# Design review: a minibinder against a major tropism determinant domain protein

## The starting design and how it sits

The target is a major tropism determinant N-terminal domain-containing protein, possibly just one domain of it. The binder has 66 residues. All structures and binding effects described here come from computation, not measurement.

Target sequence: MATGTMKWFRQGLMDLGNKIHDLDGDDWRMGIVTTATVPAIDTPAPHWAGTGTTNFFSNQVGTGGTSYTGPVVLTTETWQLMTGGAEMLAAKVSLAQDGSGFTTGAYGIIYNNTDANKRAIGWVEIDSGGAASLVAGPVEIRWNGVDGTGRMFSLVQS

Starting binder: SNEFEEMKAKTLKIIAGMAAMTATMLMGVEKKQRDNGPTELTDMQVAMLSAKLKALKKLWKAVRNL

Predicted structure:
């Protein structure tokens, strides 16, 4: 189980300002990767499976089971005002235990599936040692610790 | 009222569940496309499921804001 908020690629912030992303309206996905490509704030041109410098799809965890079959569709995405800024909410990601599932999960990559280049805006750490395992048990990502719809991130006045 | 907030919470849970089921179906069709290549039928299924999911997301937000 992972709890926390999304960390931003700096390119993701640039893309937001360049009107690439409609946070409230676009189709947001989370793909799970191994430690073979470690996301960082300055990862150049991050994307899932489109055009760019850093392709995360190439290091996707196994999709052979029934629980994780490819990038997860995020639901209940809501871009709204909050005290001191704006926030992006989403439903938790919940993957059931699966004896045929991946065993090497490290990061969830948040990307815009509506975008032709599948540009990524950020990531969440699931297990930095790359040992998140559907074989061992269910894998959940609870945004801001919320069992339900929680805050993926906020943008607040500095 | 407490009754209104209880009904709202139940309604939100139902809509979220419908969205989760729709998302699961969409991911299944997309897996078929990755494994076997896209077809006219699976392209249409992706389009319909994507539209349904977008509508459910809008509905969920509308109810949440009551």

Two binder helices meet a site made largely of loops. On helix 1, Ala19, Ala23 and Met27 lie along target Thr75, Val73 and Val72. Further on, Glu30 pairs with target Arg29, while Lys31 and Arg34 reach target Thr69. On helix 2, Lys57 and Lys61 converge on target Asp24, Trp60 rests against target Thr76 and Thr149, and Arg64 hydrogen-bonds to target Gln80.

Each step mutates the parent, meaning the best design up to that point.

## Positions off the contact surface

Step 1 combines Thr24Lys on helix 1 with Asp43Asn on helix 2, where neither original residue holds a steady target contact. The pair seems to help predicted binding, and the variant becomes the parent. Neither new residue makes a steady contact here, so the interface offers no explanation.

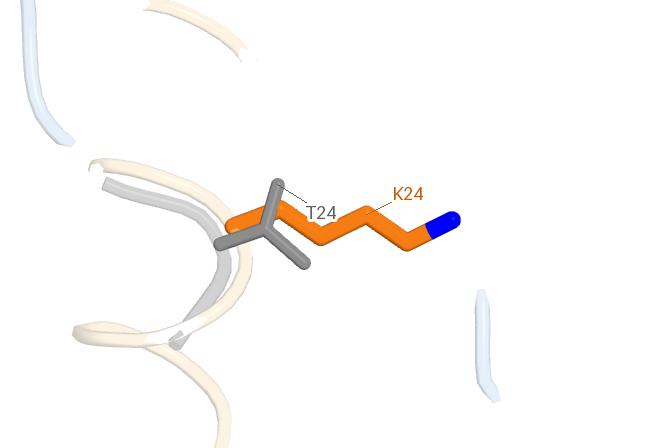
Thr24Lys, with the old side chain in gray and the new in orange; target residues, blue in these close-ups, are too distant to appear. Each close-up shows one of several predicted models, with close polar atoms joined by dashes; the text counts only contacts that most of the models share.

Step 2, Asn65Asp, alters a helix 2 residue with no stable hold on the target. It strongly disfavors binding in the model. Asp65 makes no lasting contact either, but binder Ala19 leaves target Thr75 and binder Lys57 rearranges. Added negative charge near an acidic target surface may contribute, though the contacts do not establish this.

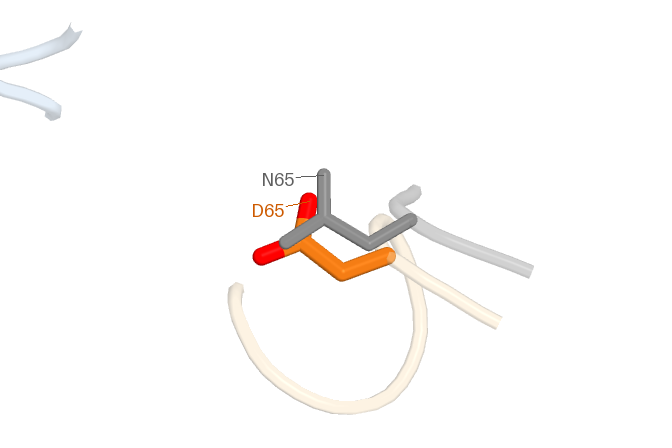
Asn65Asp, with no target residue near enough to draw.

## Around target Arg29, Thr69 and Val73

Step 3, Glu30Gln, replaces the helix 1 residue that forms a salt bridge with target Arg29. The variant is expected to fall far short of the parent. Gln30 still hydrogen-bonds to the arginine. Since the two side chains are nearly the same shape, the missing charge is the likely cause.

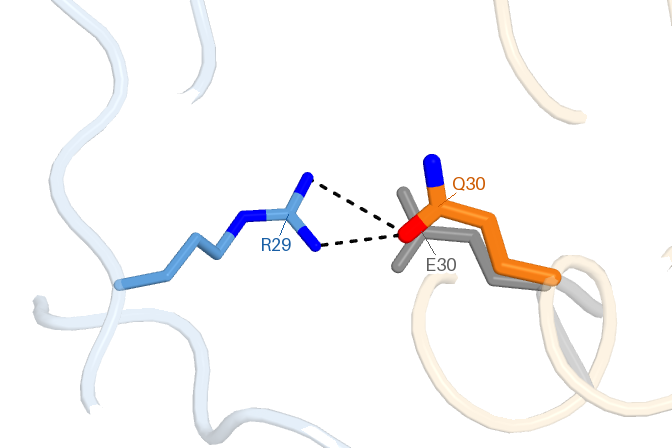
Glu30Gln beside target Arg29.

Step 4 makes Leu26Phe and Lys31Glu on helix 1. Leu26 grazes target Arg29 and Val73, and Lys31 lies against target Thr69. Predicted binding afterward is much reduced. Phe26 finds only glancing contacts, Glu31 holds none steadily, and binder Arg34 loses its bond to the Thr69 backbone. Binder Glu30 also ends up near the like-charged target Asp27. Either mutation could be responsible.

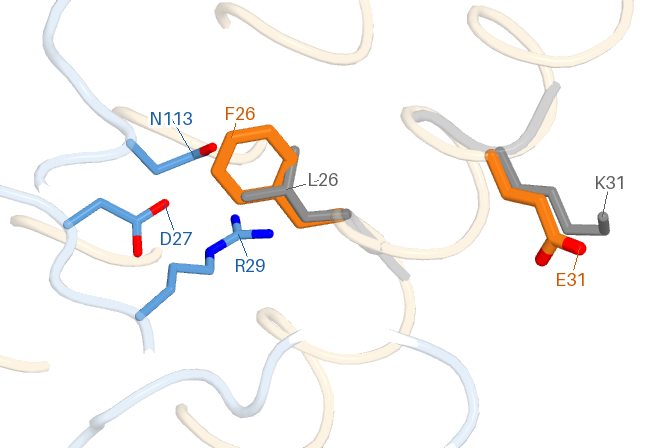
Leu26Phe and Lys31Glu near target Asp27, Arg29 and Asn113, with the old binder overlaid on the new pose.

Step 5 pairs Lys31Glu, again replacing the lysine on target Thr69, with Leu53Tyr, at a helix 2 residue that brushes target Val73 and Thr75. The variant greatly underperforms the parent in the prediction. Tyr53 reaches target Asp27 and Glu77, but the binder shifts and Met27 comes off target Val72 and Val73. The bulky ring may pry that packing apart. Glu31, again without a partner, is equally suspect.

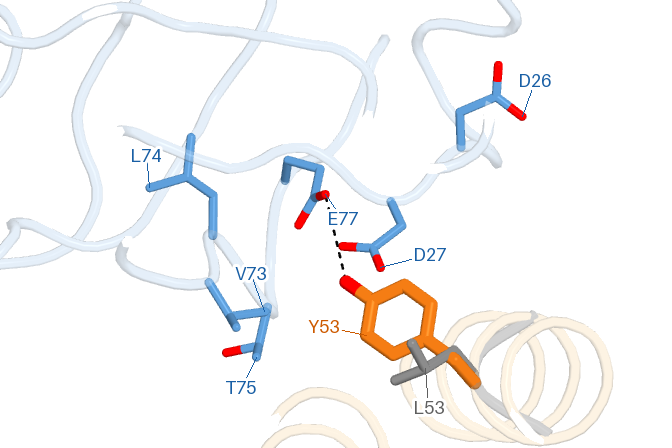
Leu53Tyr near target Asp27, Val73, Thr75 and Glu77, with the old binder overlaid on the new pose.

## Helix 2 and the surface from target Asp24 to Gln80

Step 6, Arg64Tyr, replaces the hydrogen-bond partner of target Gln80. The change seems to do little for predicted binding, and the parent stays. Tyr64 lies against target Gln80 and Leu89, so ring packing may roughly repay the lost bond.

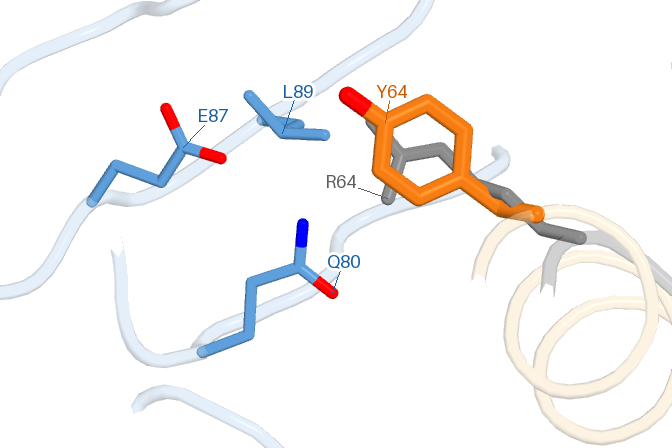
Arg64Tyr with target Gln80, Glu87 and Leu89.

Step 7 joins Glu30Gln to Lys61His. Glu30 pairs with target Arg29, while Lys61 pairs with target Asp24 and leans on target Thr78. Together the mutations heavily disfavor modelled binding. No reliable pose emerges, so new contacts cannot be read. Glu30Gln is costly alone, which leaves the histidine's part unknown.

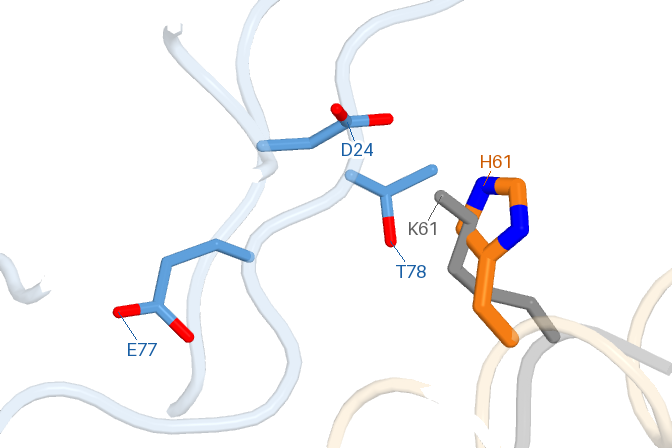
Lys61His with target Asp24, Glu77 and Thr78.

Step 8, Trp60Arg, exchanges the ring that covers target Thr76 and Thr149. The variant is expected to trail the parent by a wide margin. Arg60 still touches Thr76 and bonds to target Thr78 and the Glu77 backbone, but misses Thr149. These polar bonds apparently cannot replace a broad, rigid packing surface.

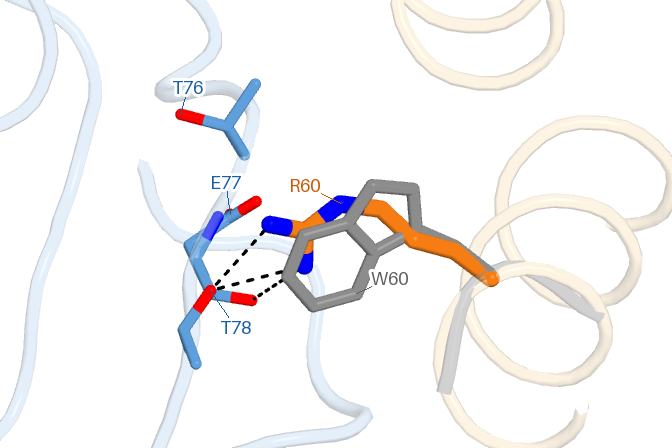
Trp60Arg near target Thr76, Glu77 and Thr78, with the old binder overlaid on the new pose.

Step 9, Lys61Asp, reverses the charge of the residue that pairs with target Asp24 and touches Thr78. Predicted binding is improved, tentatively, and this variant becomes the parent. Asp61 sits near Asp24, normally an unfavorable arrangement, but binder Lys57 takes over the salt bridge and bonds to the target Glu77 backbone. That may compensate, although the same Lys57 salt bridge appears in step 6 without a gain.

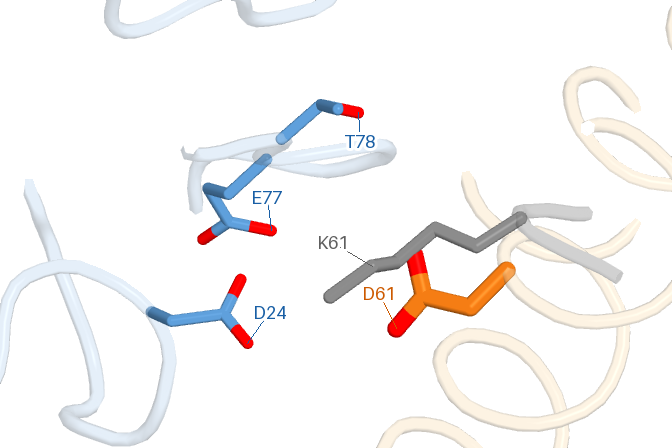
Lys61Asp with target Asp24, Glu77 and Thr78.

## Along helix 1

Step 10 makes Met27Ile, Glu30Met and, on helix 2, Lys57Gln. Met27 covers target Val72 and Val73 and bonds through its backbone to Thr69. Glu30 and Lys57 pair with target Arg29 and Asp24, respectively. The variant is predicted to bind far less well than the parent, and its placement is too uncertain to describe. Removing both salt bridges is a plausible cause, but no mutation is isolated.

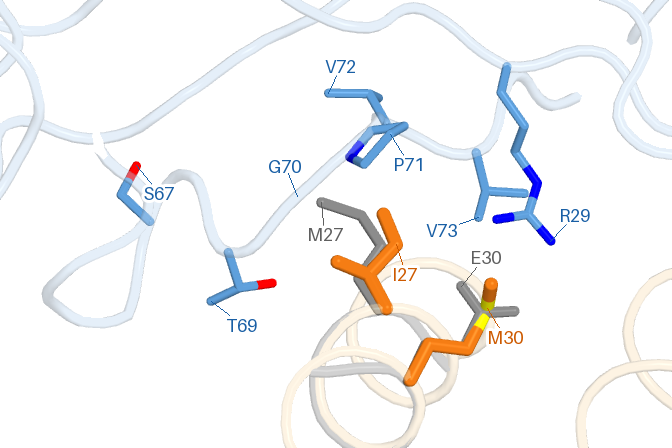
Met27Ile and Glu30Met near target Arg29, Thr69, Val72 and Val73, with the variant overlaid on the earlier pose.

Step 11 combines Ala16Gly with Arg34Ile. Ala16 skims target Thr76, and Arg34 hydrogen-bonds to the target Thr69 backbone. The pair seems to hurt predicted binding badly. Gly16 still skims Thr76, while Ile34 has no steady contact. Isoleucine's side chain cannot donate the lost bond and glycine tends to destabilize helices, so both may contribute.

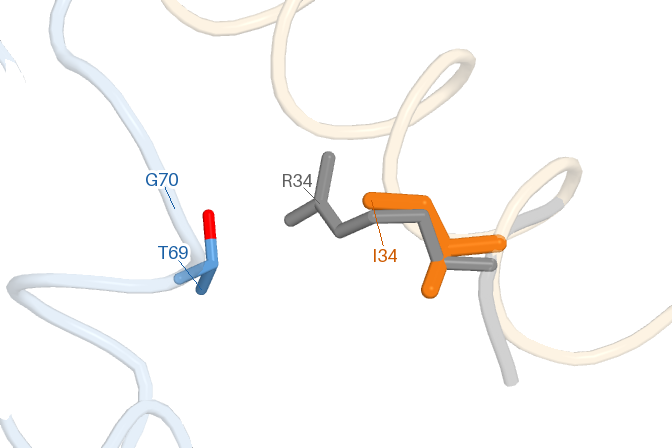
Arg34Ile with target Thr69 and Gly70.

Step 12 makes Leu12Ile, Ala16Glu and the helix 2 reversion Asp61Lys. Leu12 has no steady contact, Ala16 only grazes target Thr76, and Asp61 lies near target Asp24. The set favors binding in the model and becomes the parent.

Glu16 lies against target Gly148 and hydrogen-bonds to both the side chain and backbone of Thr149, while binder Lys13 bonds to the target Asp147 backbone. Lys61 recovers its contacts with Asp24 and Thr78, and Ile12 stays uninvolved. The new hold on the target's 147–149 segment is the likeliest reason, though the mutations are not separated.

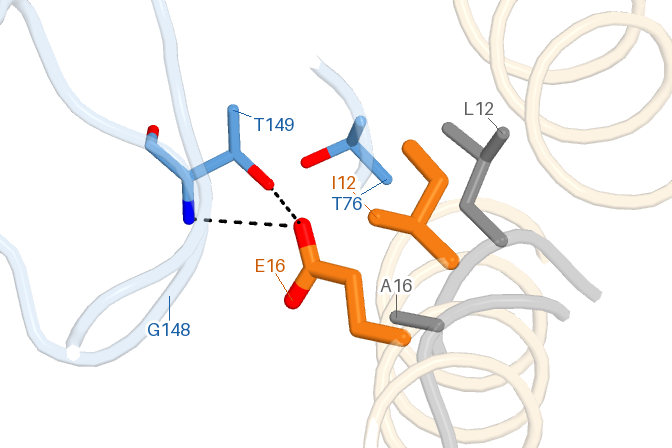
Ala16Glu and Leu12Ile, with target Thr76, Gly148 and Thr149.

## The threonine patch and its charged neighbors

Step 13, Trp60Lys, replaces a ring that now spans target Thr76, Thr78 and Thr149. The variant is expected to fall well below the parent. Lys60 bonds to Thr78 and the target backbone at Thr76 and Glu77, but the binder moves, and its Lys13 and Glu16 lose their bonds to the 147–149 segment. As with arginine, a flexible cation seems unable to seat helix 2 as the ring does.

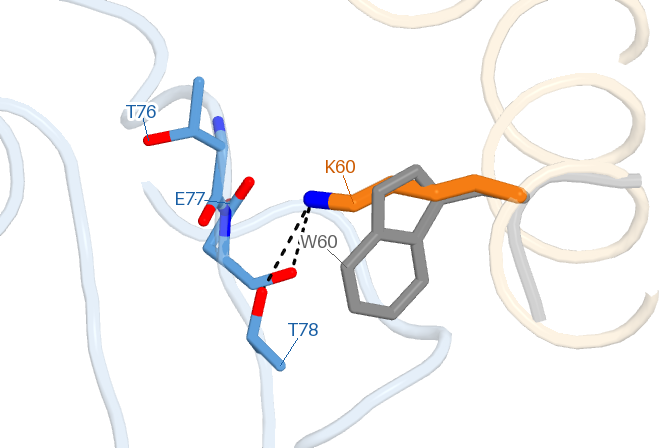
Trp60Lys near target Thr76, Glu77 and Thr78, with the old binder overlaid on the new pose.

Step 14 makes Glu30Asp and Lys31Arg, at the residues that engage target Arg29 and Thr69, respectively. Predicted binding is essentially unchanged, and the parent stays. Asp30 keeps the salt bridge. Arg31 keeps the Thr69 contact and adds bonds to the target backbone at Thr63 and Gly65. Preserving both charges probably explains the tolerance.

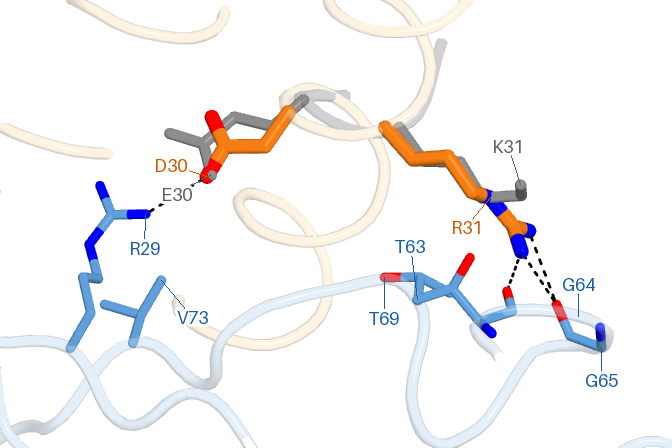
Glu30Asp and Lys31Arg with target Arg29, Thr63, Gly65 and Thr69.

Step 15, Lys61Leu, replaces the lysine that pairs with target Asp24 and rests on Thr78. The variant roughly matches the parent in the prediction and is not carried forward. Leu61 only brushes Thr78. The lost salt bridge appears dispensable, perhaps because binder Lys57 also serves Asp24, which fits step 9.

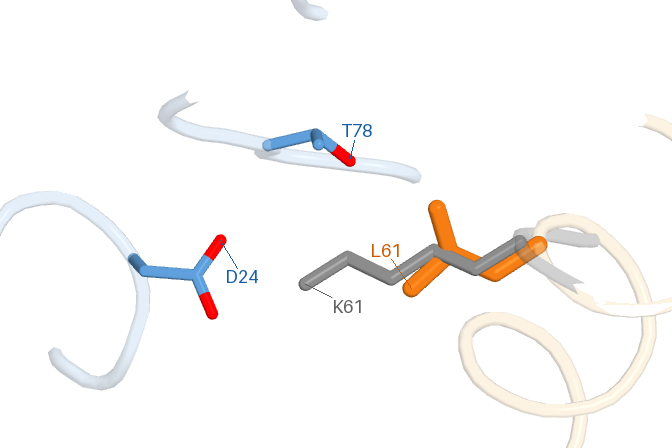
Lys61Leu with target Asp24 and Thr78.

Step 16 combines Lys24Phe with Glu30Arg. In this parent, binder Lys24 bonds to the target Thr66 backbone, and Glu30 pairs with target Arg29. The changes seem to hurt predicted binding. Phe24 only grazes target Thr66 and Ser67, and Arg30 faces Arg29 with like charge. Repulsion and the lost backbone bond may both matter.

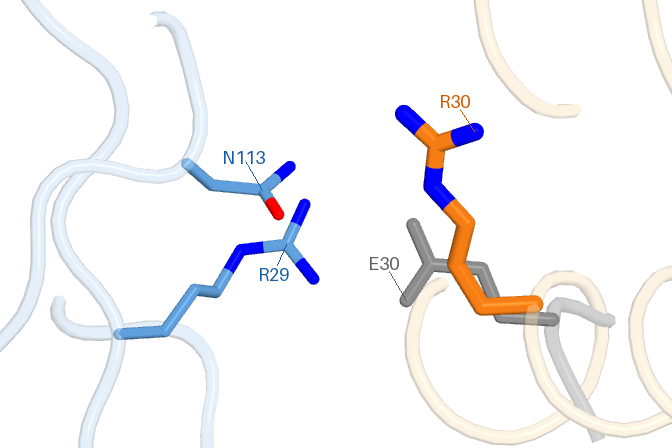
Glu30Arg with target Arg29 and Asn113.

Step 17 makes Leu53Gln and Lys57Met. Leu53 lightly touches target Val73 and Thr75. Lys57 forms a salt bridge with target Asp24, bonds to the backbone of Asp24 and Glu77, and lies against Thr76 and Glu77. The pair sharply disfavors modelled binding. Gln53 remains marginal, Met57 keeps only the Thr76 contact, and binder Lys13 and Glu16 lose their bonds to the 147–149 segment. Loss of the lysine's amino group is the likelier cause, though it is not tested alone.

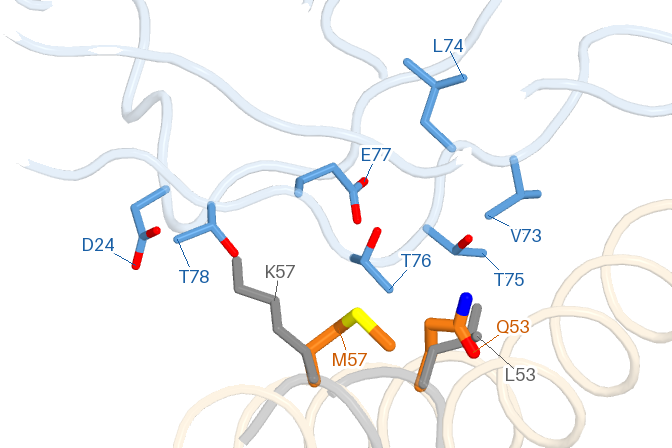
Leu53Gln and Lys57Met with target Asp24, Val73, Thr75, Thr76 and Glu77.

## The resulting design

The best design is the step 12 variant, which carries Leu12Ile, Ala16Glu, Thr24Lys and Asp43Asn, with position 61 back at lysine. It is predicted to bind far better than the start, and its interface is modelled with confidence.

Final binder: SNEFEEMKAKTIKIIEGMAAMTAKMLMGVEKKQRDNGPTELTNMQVAMLSAKLKALKKLWKAVRNL

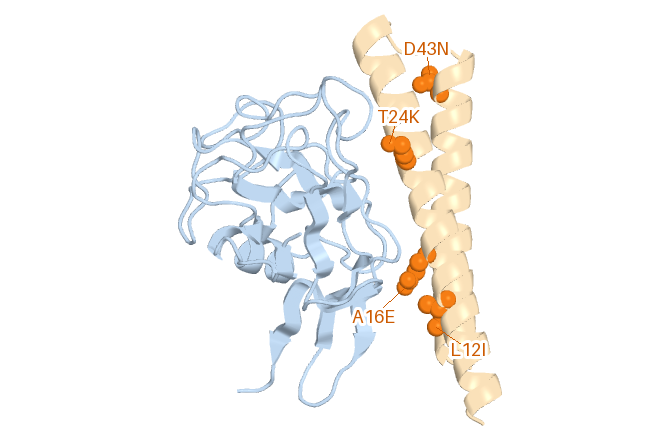
The whole final complex, with the target pale blue, the binder pale orange and side chains that differ from the start as orange spheres.

## What this target wants

The clearest preferences in the predictions are for an acid at binder position 30, facing target Arg29, and tryptophan at 60, covering target Thr76, Thr78 and Thr149.

With support only from combined mutations, they also favor Glu16 against target Gly148 and Thr149, Lys57 between target Asp24 and Glu77, and long basic side chains at binder positions 31 and 34 by target Thr69. The favored pose keeps binder Ala19, Ala23, Leu26 and Met27 as a nonpolar face on target Val72, Val73 and Thr75, with binder Lys13 and Lys24 bonding to loop backbone. Positions 61 and 64 appear more permissive.

The predictions argue against removing the negative charge at binder position 30, putting a flexible cation at 60, or placing aspartate at 65. Glutamate at 31 and larger rings at 26 or 53 also warrant caution, although each is seen only alongside another mutation.